Q: The target is an unannotated protein from an Actinomycetota bacterium, possibly just one domain of it.

Target sequence: MRFGCDGRDAATIYFDLHQRTLRHELYFLPAPEDQARKAELAIWVLQRNHDLYGTRFSMGPEGDIYLTGRLALEHLTVGELDRIIGVLYEVVERWFGAAVKIAYGPRT

Starting nanobody, numbered sequentially along the chain: QVQLQESGGGLVQPGGSLRLSCTASESLSSIDLMGWYRQISGKERELVARILIDDGGTDYSDSVKGRFTITRDNTKNTVYLQMNSLKRGDTAVYYCNALLLRGINALDIWGQGTQVTVSS

Predicted complex (target, then binder):
């Protein structure tokens, strides 16, 4: 089962309910067009993952970047959902602009 | 919802010039990135030029460097692609693209395309 979290204009965070876990997914950035830029972006997001807690950057089959994670249902509370949502907002606010520059900015 | 309207395509002889326009339905200040891609018949869509709206930084494909220039006019919510020294290989459908956040939702927005034909 899949549902959105922010209902104003469109859901931005998807939660997938599995048998023992709740998976979250947020679309973060479209893939850049060439392989060199995809590779630079991939390395950069892996380096960000080193210090992330509660979510991580993931790359889809086409190279698009997501924020994803799982929580055991036995640990699910309203407080834990709020924490997950808060960390996703913080990561996007902090890193989206830098990711755009890595993926699409001028080459120097 | 942000919409993009392209204009300025047409038929031109080799060596000629065209200027494409792409107007956003809202302020450019809310957009992170705009650009032009093209689809040559039988090929995949490829980058032509892009501009970071915030600082004006540009990037071009190697095939158009020195011939094409992307610029922006924030007062008209419009980006332009000046295409000079056109070649038959520039014949394609040209698409405007924008990348922006709505809340934390990344939106990758495309126009419907405008045809450029370089032919004698």
């Amino acid at each position: 089962m899949r549902f959105g979290c922010d209902g104003r204009d469109a859901a931005t965070i998807y939660f997938d309910l599995h048998q023992r876990t709740l998976r979250h997914e947020l679309y973060f950035l479209p893939a850049p067009e060439d392989q060199a830029r995809k590779a630079e972006l991939a390395i950069w997001v892996l380096q960000r993952n080193h210090d992330l807690y509660g979510t991580r950057f993931s790359m889809g089959p086409e190279g698009d970047i997501y924020l994803t994670g799982r929580l055991a249902l036995e640990h699910l509370t309203v407080g834990e959902l709020d924490r997950i949502i808060g960390v996703l907002y913080e990561v996007v606010e902090r890193w989206f602009g830098a990711a755009v520059k890595i993926a699409y900015g001028p080459r120097t | 919802q942000v919409q993009l309207q392209e204009s300025g395509g047409g038929l031109v002889q080799p060596g000629g010039s065209l200027r494409l326009s792409c107007t956003a339905s809202e302020s450019l200040s809310s957009i992170d990135l705009m650009g032009w891609y093209r689809q040559i018949s039988g090929k995949e869509r490829e980058l032509v030029a892009r501009i970071l709206i915030d600082d004006g930084g540009t990037d071009y494909s190697d095939s158009v460097k020195g011939r094409f220039t992307i610029t922006r006019d924030n007062t008209k919510n419009t980006v332009y692609l000046q295409m000079n020294s056109l070649k038959r290989g520039d014949t394609a459908v040209y698409y405007c693209n924008a990348l922006l956040l709505r809340g934390i939702n990344a939106l990758d927005i495309w126009g419907q395309g405008t045809q450029v034909t370089v032919s004698s």

A: Every structure and outcome here comes from computation, not from measurement in an assay.

Q: Is T58S with I104V predicted to be deleterious to binding?

A: Yes, severely. In the starting design, CDR2's T58 only grazes target P106, while CDR3's I104 nestles among target T12, I13, L26, Y89 and V92. The candidate has no reliable pose. Shortening a side chain in that largely hydrophobic pocket is the likelier cause, but the two changes are not separated.

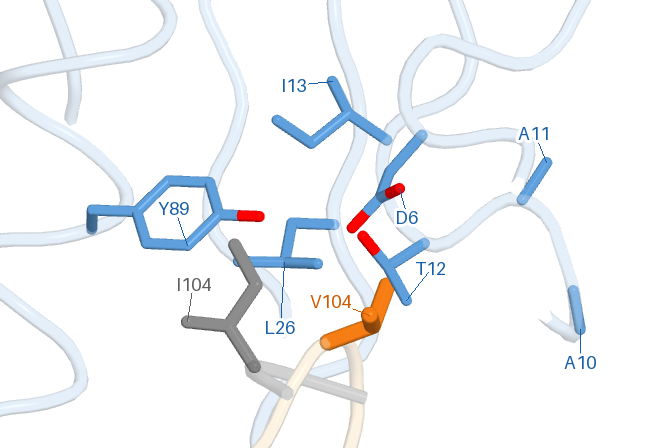
I104V laid onto the earlier pose near target T12, I13, L26 and Y89, with the old side chain gray, the new one orange and target residues blue. Throughout, dashed lines are the polar contacts of just the one model drawn; some don't hold up in repeat predictions, and the text doesn't count them.

Q: Tell me plainly whether L33S with D55N helps or harms predicted binding.

A: It harms it badly. L33 in CDR1 rests against target Y104, and D55 in CDR2 forms a salt bridge with target K101. The changes remove a hydrophobic side chain and a negative charge, and the candidate cannot be placed with confidence. Either loss could matter.

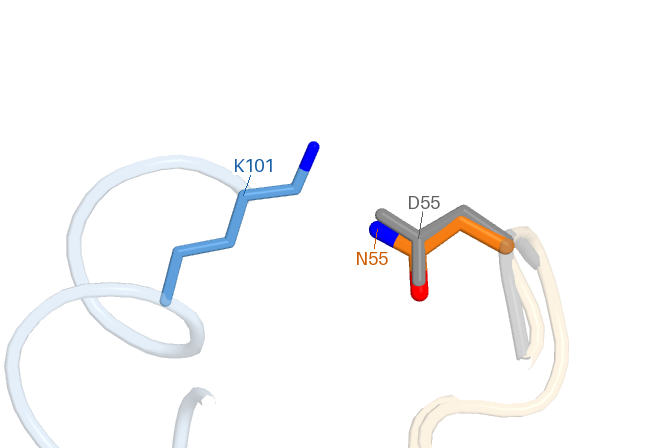
D55N laid onto the earlier pose, beside target K101.

Q: Is the L101E and I104V candidate predicted to bind more strongly than the incumbent, or more weakly?

A: More weakly. In CDR3, E101 still touches target V92 and F96, but brings a charge to a hydrophobic helix face. V104 keeps the pocket contacts except target T12. Either may cost something, despite a new salt bridge from binder D54 to target K101. Valine at 104 can evidently coexist with a defined pose.

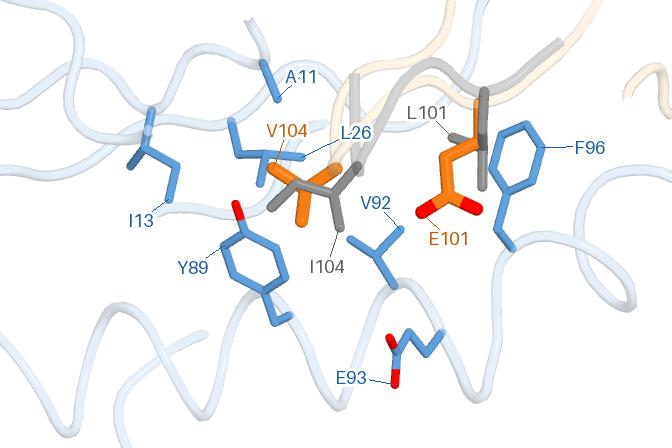
L101E and I104V with target I13, L26, Y89, V92 and F96.

Q: Tag the prediction for D32W: better, worse or tie.

A: Better. In CDR1, the aspartate lies against target F96, whereas tryptophan covers both F96 and G97. An aromatic ring plausibly suits this nonpolar helix surface better than a carboxylate. Binder N105 also gains target A11 and a hydrogen bond to T12's backbone, and binder A106 reaches F96, though binder L99 loses target Y104. D32W is carried forward in the new incumbent.

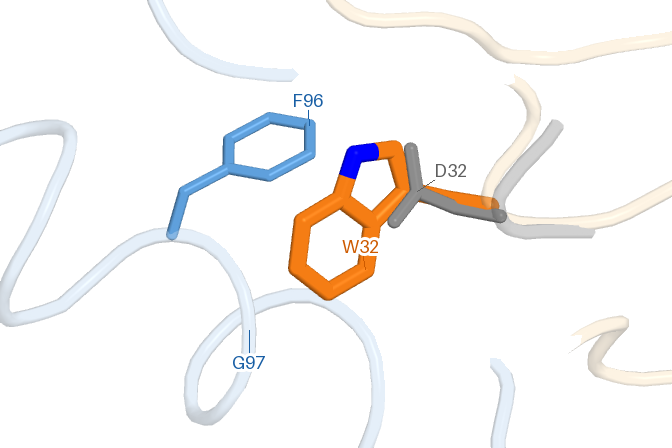
D32W with target F96 and G97.

Q: Would D55L be expected to help or hurt the interaction?

A: Hurt, and greatly. Leucine cannot replace the aspartate's salt bridge to target K101, and no dependable pose emerges. This isolated change suggests that the acid matters, which also fits the earlier candidate containing D55N.

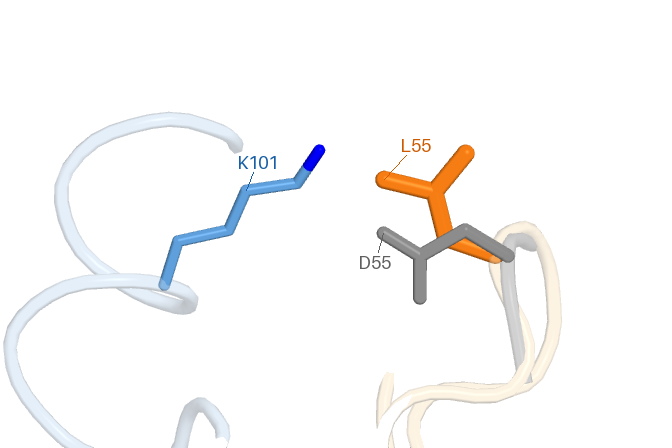
D55L laid onto the earlier pose, beside target K101.

Q: Categorise A106N by its predicted effect: affinity-enhancing, affinity-reducing or affinity-neutral.

A: Strongly affinity-reducing. This CDR3 alanine fits against target Y27, F28 and F96. Asparagine hydrogen-bonds to the backbone of Y27 and F28, but loses the packing on F28, and binder D108 comes off target P30. The space may be too tight for a larger, polar side chain, even one that finds hydrogen bonds.

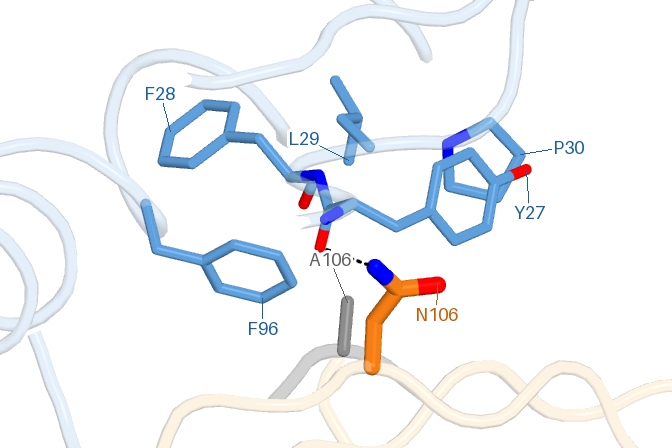
A106N with target Y27, F28, P30 and F96.

Q: Is L101V with I104L deleterious in the prediction?

A: Yes, very. V101 keeps target F96 but no longer reaches V92. L104 retains the incumbent's contacts with target I13, L26, L88, Y89 and V92, and adds A11. Binder A106 loses target F96, while binder L99 regains target Y104. Both changes stay hydrophobic, so reach and shape probably matter, though neither is isolated.

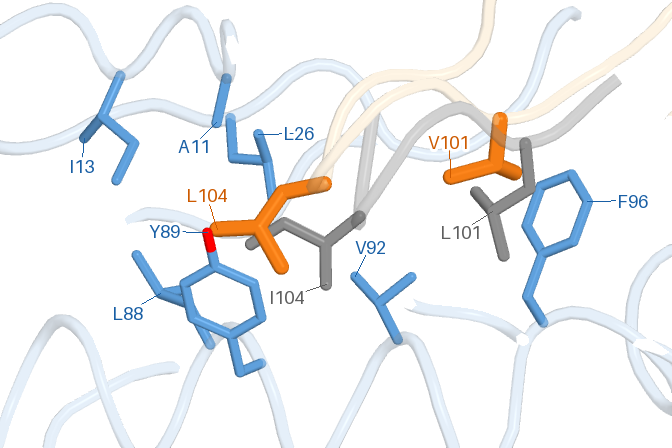
L101V and I104L with target A11, I13, L26, Y89, V92 and F96.

Q: Plainly, does R50S with N105R help or harm modelled binding?

A: It harms it greatly. R50 in CDR2, although near the like-charged target R37, forms a salt bridge with target E33, and both leans on target Y104 and hydrogen-bonds to its backbone. N105 in CDR3 sits against target A11 and T12. The candidate finds no convincing pose. Serine cannot span R50's contacts and arginine may crowd position 105, so either could be responsible.

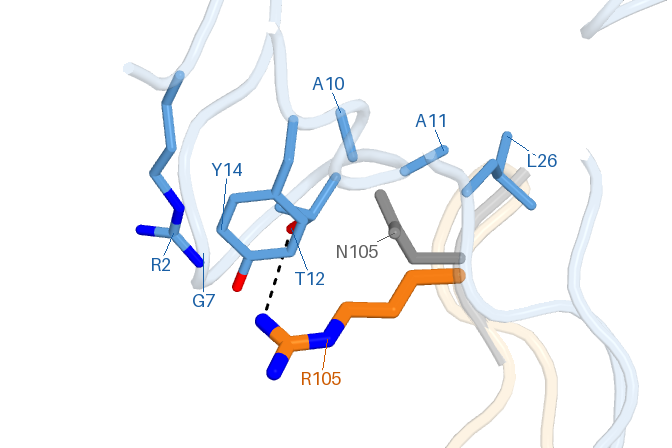
N105R with target A10, A11, T12 and L26.

Q: Which better describes the prediction for L101F with G103D: a stronger binder than the incumbent, or a weaker one?

A: A much weaker one. F101 touches target V92 and F96, as leucine does. CDR3's G103 has no lasting contact, while D103 meets target A11 and hydrogen-bonds to Y89. Those contacts do not explain the drop. The loop may need glycine's flexibility, or the ring may fit poorly.

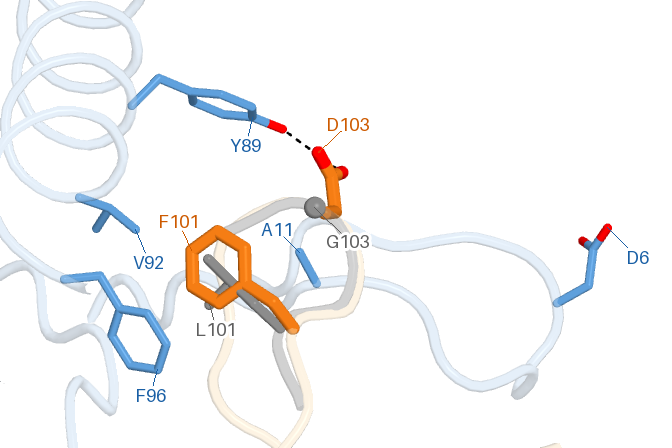
L101F and G103D with target A11, Y89, V92 and F96.

Q: Better, worse or tie: what is computed for T58S with L107H?

A: Tie, so the incumbent stays. Serine at 58 skims target P106 as threonine does, and neither residue at CDR3 position 107 engages the target steadily. This tolerance points to I104V, or the pairing, in the first candidate, although that one lacked W32.

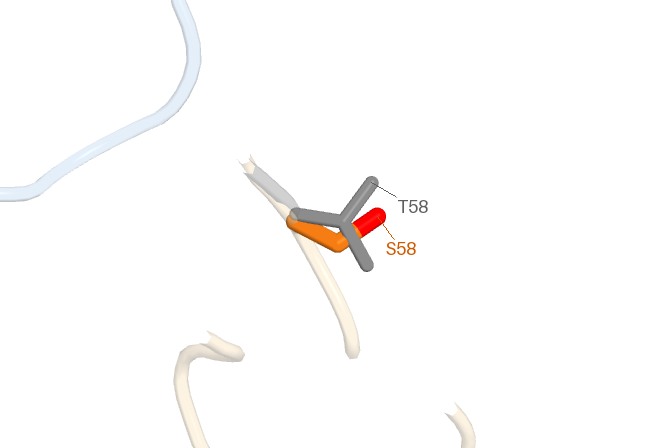
T58S, with no target residue close enough to draw.

Q: Would L33Y with R102H help or hurt the predicted interaction?

A: Hurt. Tyrosine keeps leucine's contact with target Y104, and H102 in CDR3 touches target A10, where arginine has no stable partner. Binder R50 moves away from target R37 but loses its hydrogen bond to Y104's backbone. The bulkier tyrosine may disturb R50, though histidine cannot be ruled out.

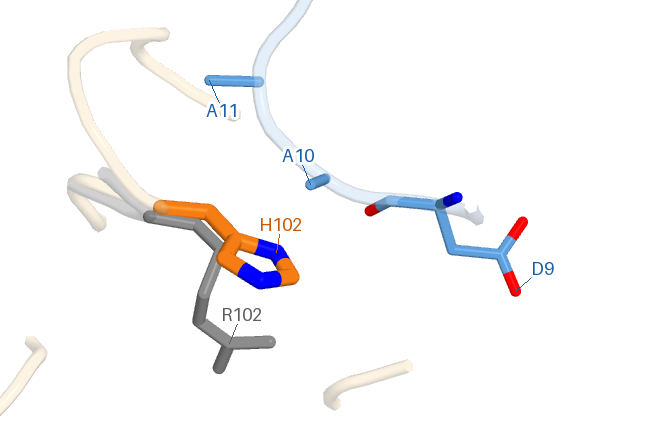
R102H with target D9, A10 and A11.

Q: How would you categorise the predicted effect of G57Q on affinity?

A: Affinity-neutral. The CDR2 glycine only brushes target P106, while glutamine settles against it, as does binder D59. Extra contact with this target loop appears to add little, and the change is not kept.

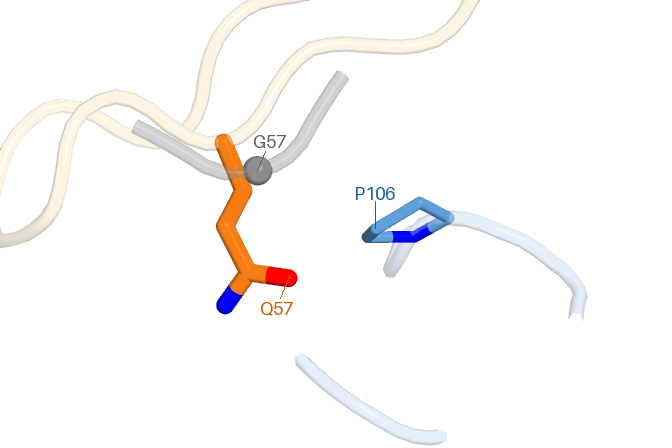
G57Q with target P106.

Q: Is D59L expected to be deleterious to binding?

A: Yes, highly. D59 in CDR2 forms a salt bridge with target R37. With leucine, the nanobody takes a different pose, and L59 lies against target L73 and E74. A hydrophobic side chain seems ill suited to the charged surroundings of the original site.

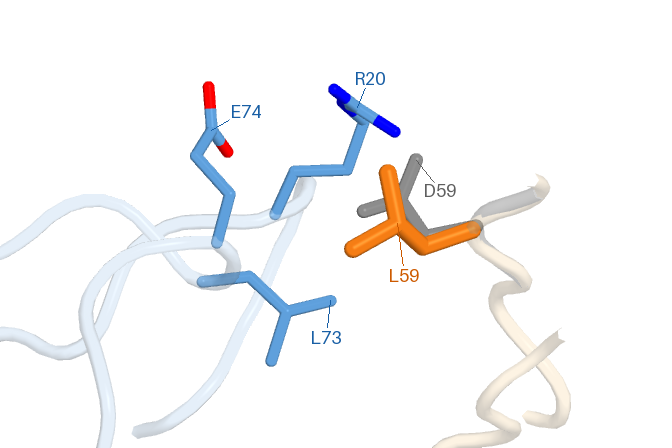
D59L with the old binder laid onto the new pose, near target R20, L73 and E74.

Q: Tell me whether D108W helps or harms binding in the prediction.

A: Neither, really. This CDR3 aspartate touches target P30, and tryptophan reaches Y104 as well. Binder L99 gains target Y104 and binder R102 gains target A10, but binder R50 loses its backbone hydrogen bond and binder A106 leaves target Y27. Gains and losses may cancel, and the incumbent stands.

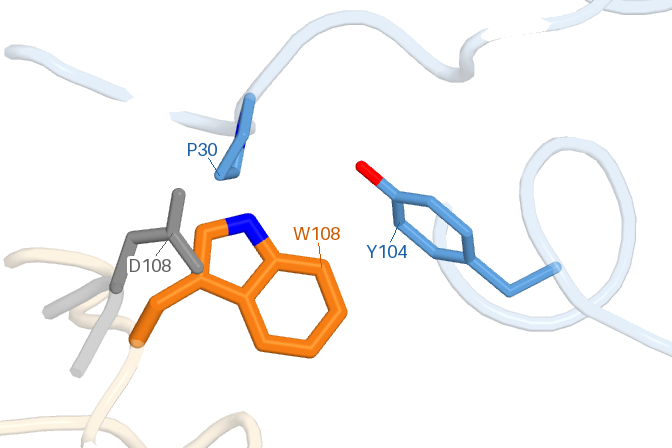
D108W with target P30 and Y104.

Q: Is L33G modelled as a stronger or a weaker binder than the incumbent?

A: A weaker one. Glycine gives up leucine's contact with target Y104, although binder L99 picks that residue up. The cost could come from the missing side chain or from a more flexible CDR1 backbone right beside W32.

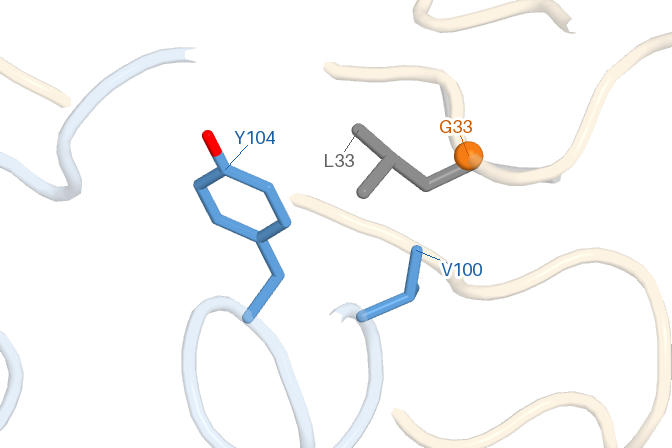
L33G with target V100 and Y104.

Q: Tag the computed result for D59E as better, worse or tie.

A: Tie. Glutamate preserves the salt bridge to target R37, so the site appears to accommodate the extra length without benefiting from it. The incumbent keeps D59.

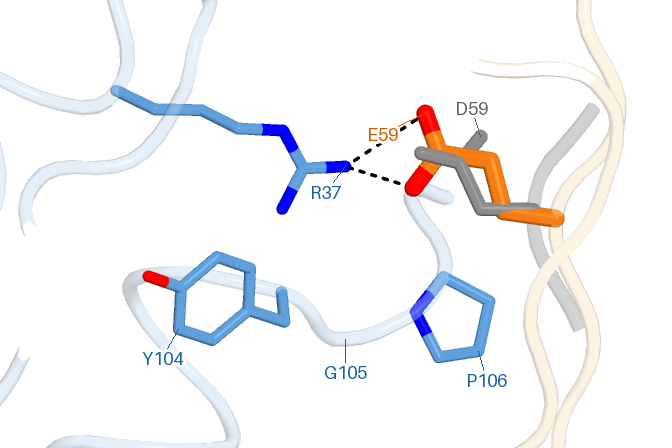
D59E with target R37, Y104, G105 and P106.

Q: Would N105S be predicted to help or hurt?

A: Help. Asparagine touches target A11 and T12 and hydrogen-bonds to T12's backbone. Serine stays against T12 but bonds to the backbone of target Y27 instead. Binder A106 loses target F96 and gains a backbone-to-backbone hydrogen bond with Y27. The smaller side chain probably lets CDR3 pair more closely with that strand. N105S joins D32W in the incumbent.

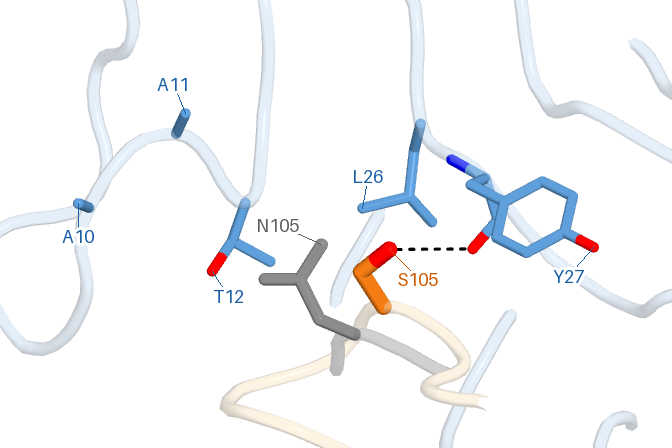
N105S with target A11, T12, L26 and Y27.

Q: Categorise the prediction for L33A with D108V: enhancing, reducing or neutral for affinity.

A: Affinity-enhancing. A33 has no steady hold on target Y104, and V108 only just reaches target P30, both less than their predecessors. Meanwhile binder L52 gains target Y104, and framework L47 gains target E33. The smaller or uncharged side chains may let their neighbours settle closer, but neither change can be credited alone. Since alanine also gives up the Y104 contact, flexibility looks the likelier problem with L33G. Both changes enter the incumbent.

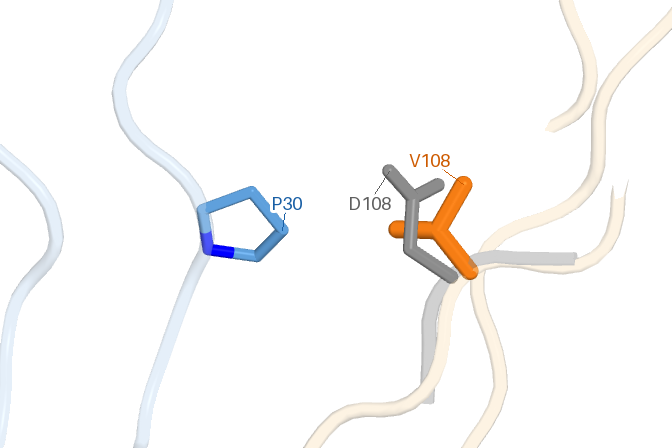
D108V with target P30.

Q: Is D59S deleterious to predicted binding?

A: No, it is neutral, and it is not adopted. Serine trades the salt bridge to target R37 for a hydrogen bond to the backbone of target Y104. Taken with glutamate and leucine, this suggests that position 59 needs a polar partner for the target, though not necessarily a charged one.

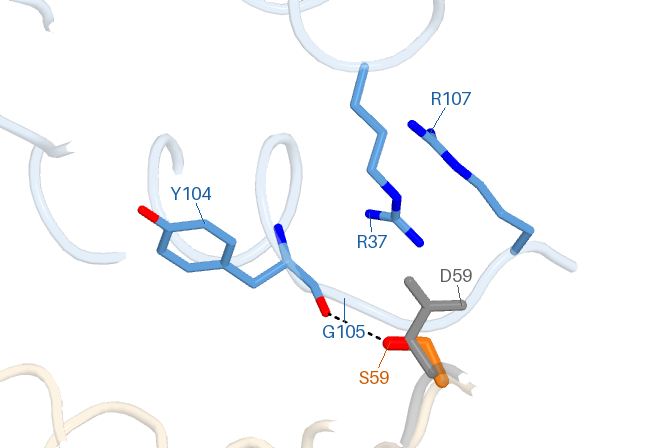
D59S with target R37, Y104, G105 and R107.

Q: Which design comes out best overall?

A: The one carrying D32W, L33A, N105S and D108V. It is predicted to bind far better than the start, with a confidently modelled interface.

Final sequence: QVQLQESGGGLVQPGGSLRLSCTASESLSSIWAMGWYRQISGKERELVARILIDDGGTDYSDSVKGRFTITRDNTKNTVYLQMNSLKRGDTAVYYCNALLLRGISALVIWGQGTQVTVSS

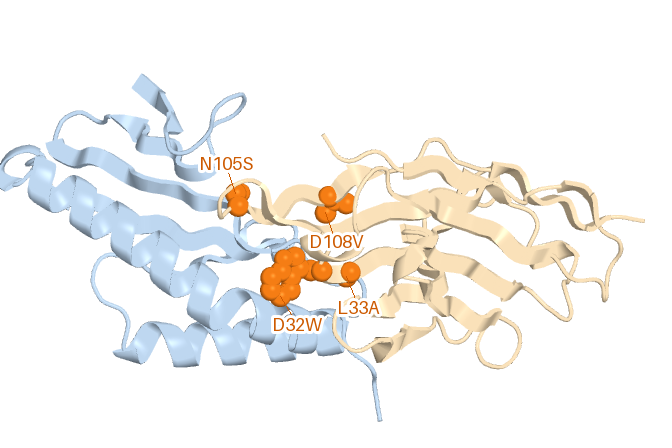
The whole final complex, with the target pale blue, the binder pale orange and the side chains that differ from the start as orange spheres.

Q: What does this target want from a binder?

A: The predictions favor hydrophobic cover for the target's helix and neighbouring strands. Binder W32 lies over target F96 and G97, L99 meets target P30, F96 and Y104, and L101 meets target V92 and F96. Binder I104 fills the pocket of target I13, L26, L88, Y89 and V92. Every candidate altering binder 101 or 104 fares worse, though always with two changes at once.

Along the target's Y27 strand, they favor small residues, serine at binder 105 and alanine at 106, which make hydrogen bonds to its backbone. Alanine at binder 33 and valine at 108 are favored as a pair.

Around these, they favor complementary polar groups: binder D55, joined by D54, against target K101; binder R50 and framework Y37 against target E33; and an acid or serine at binder 59, near target R37. The clearest things to avoid are leucine at binder 55 or 59, asparagine at 106 and glycine at 33. Added contacts alone, as with G57Q or D108W, bring no predicted gain.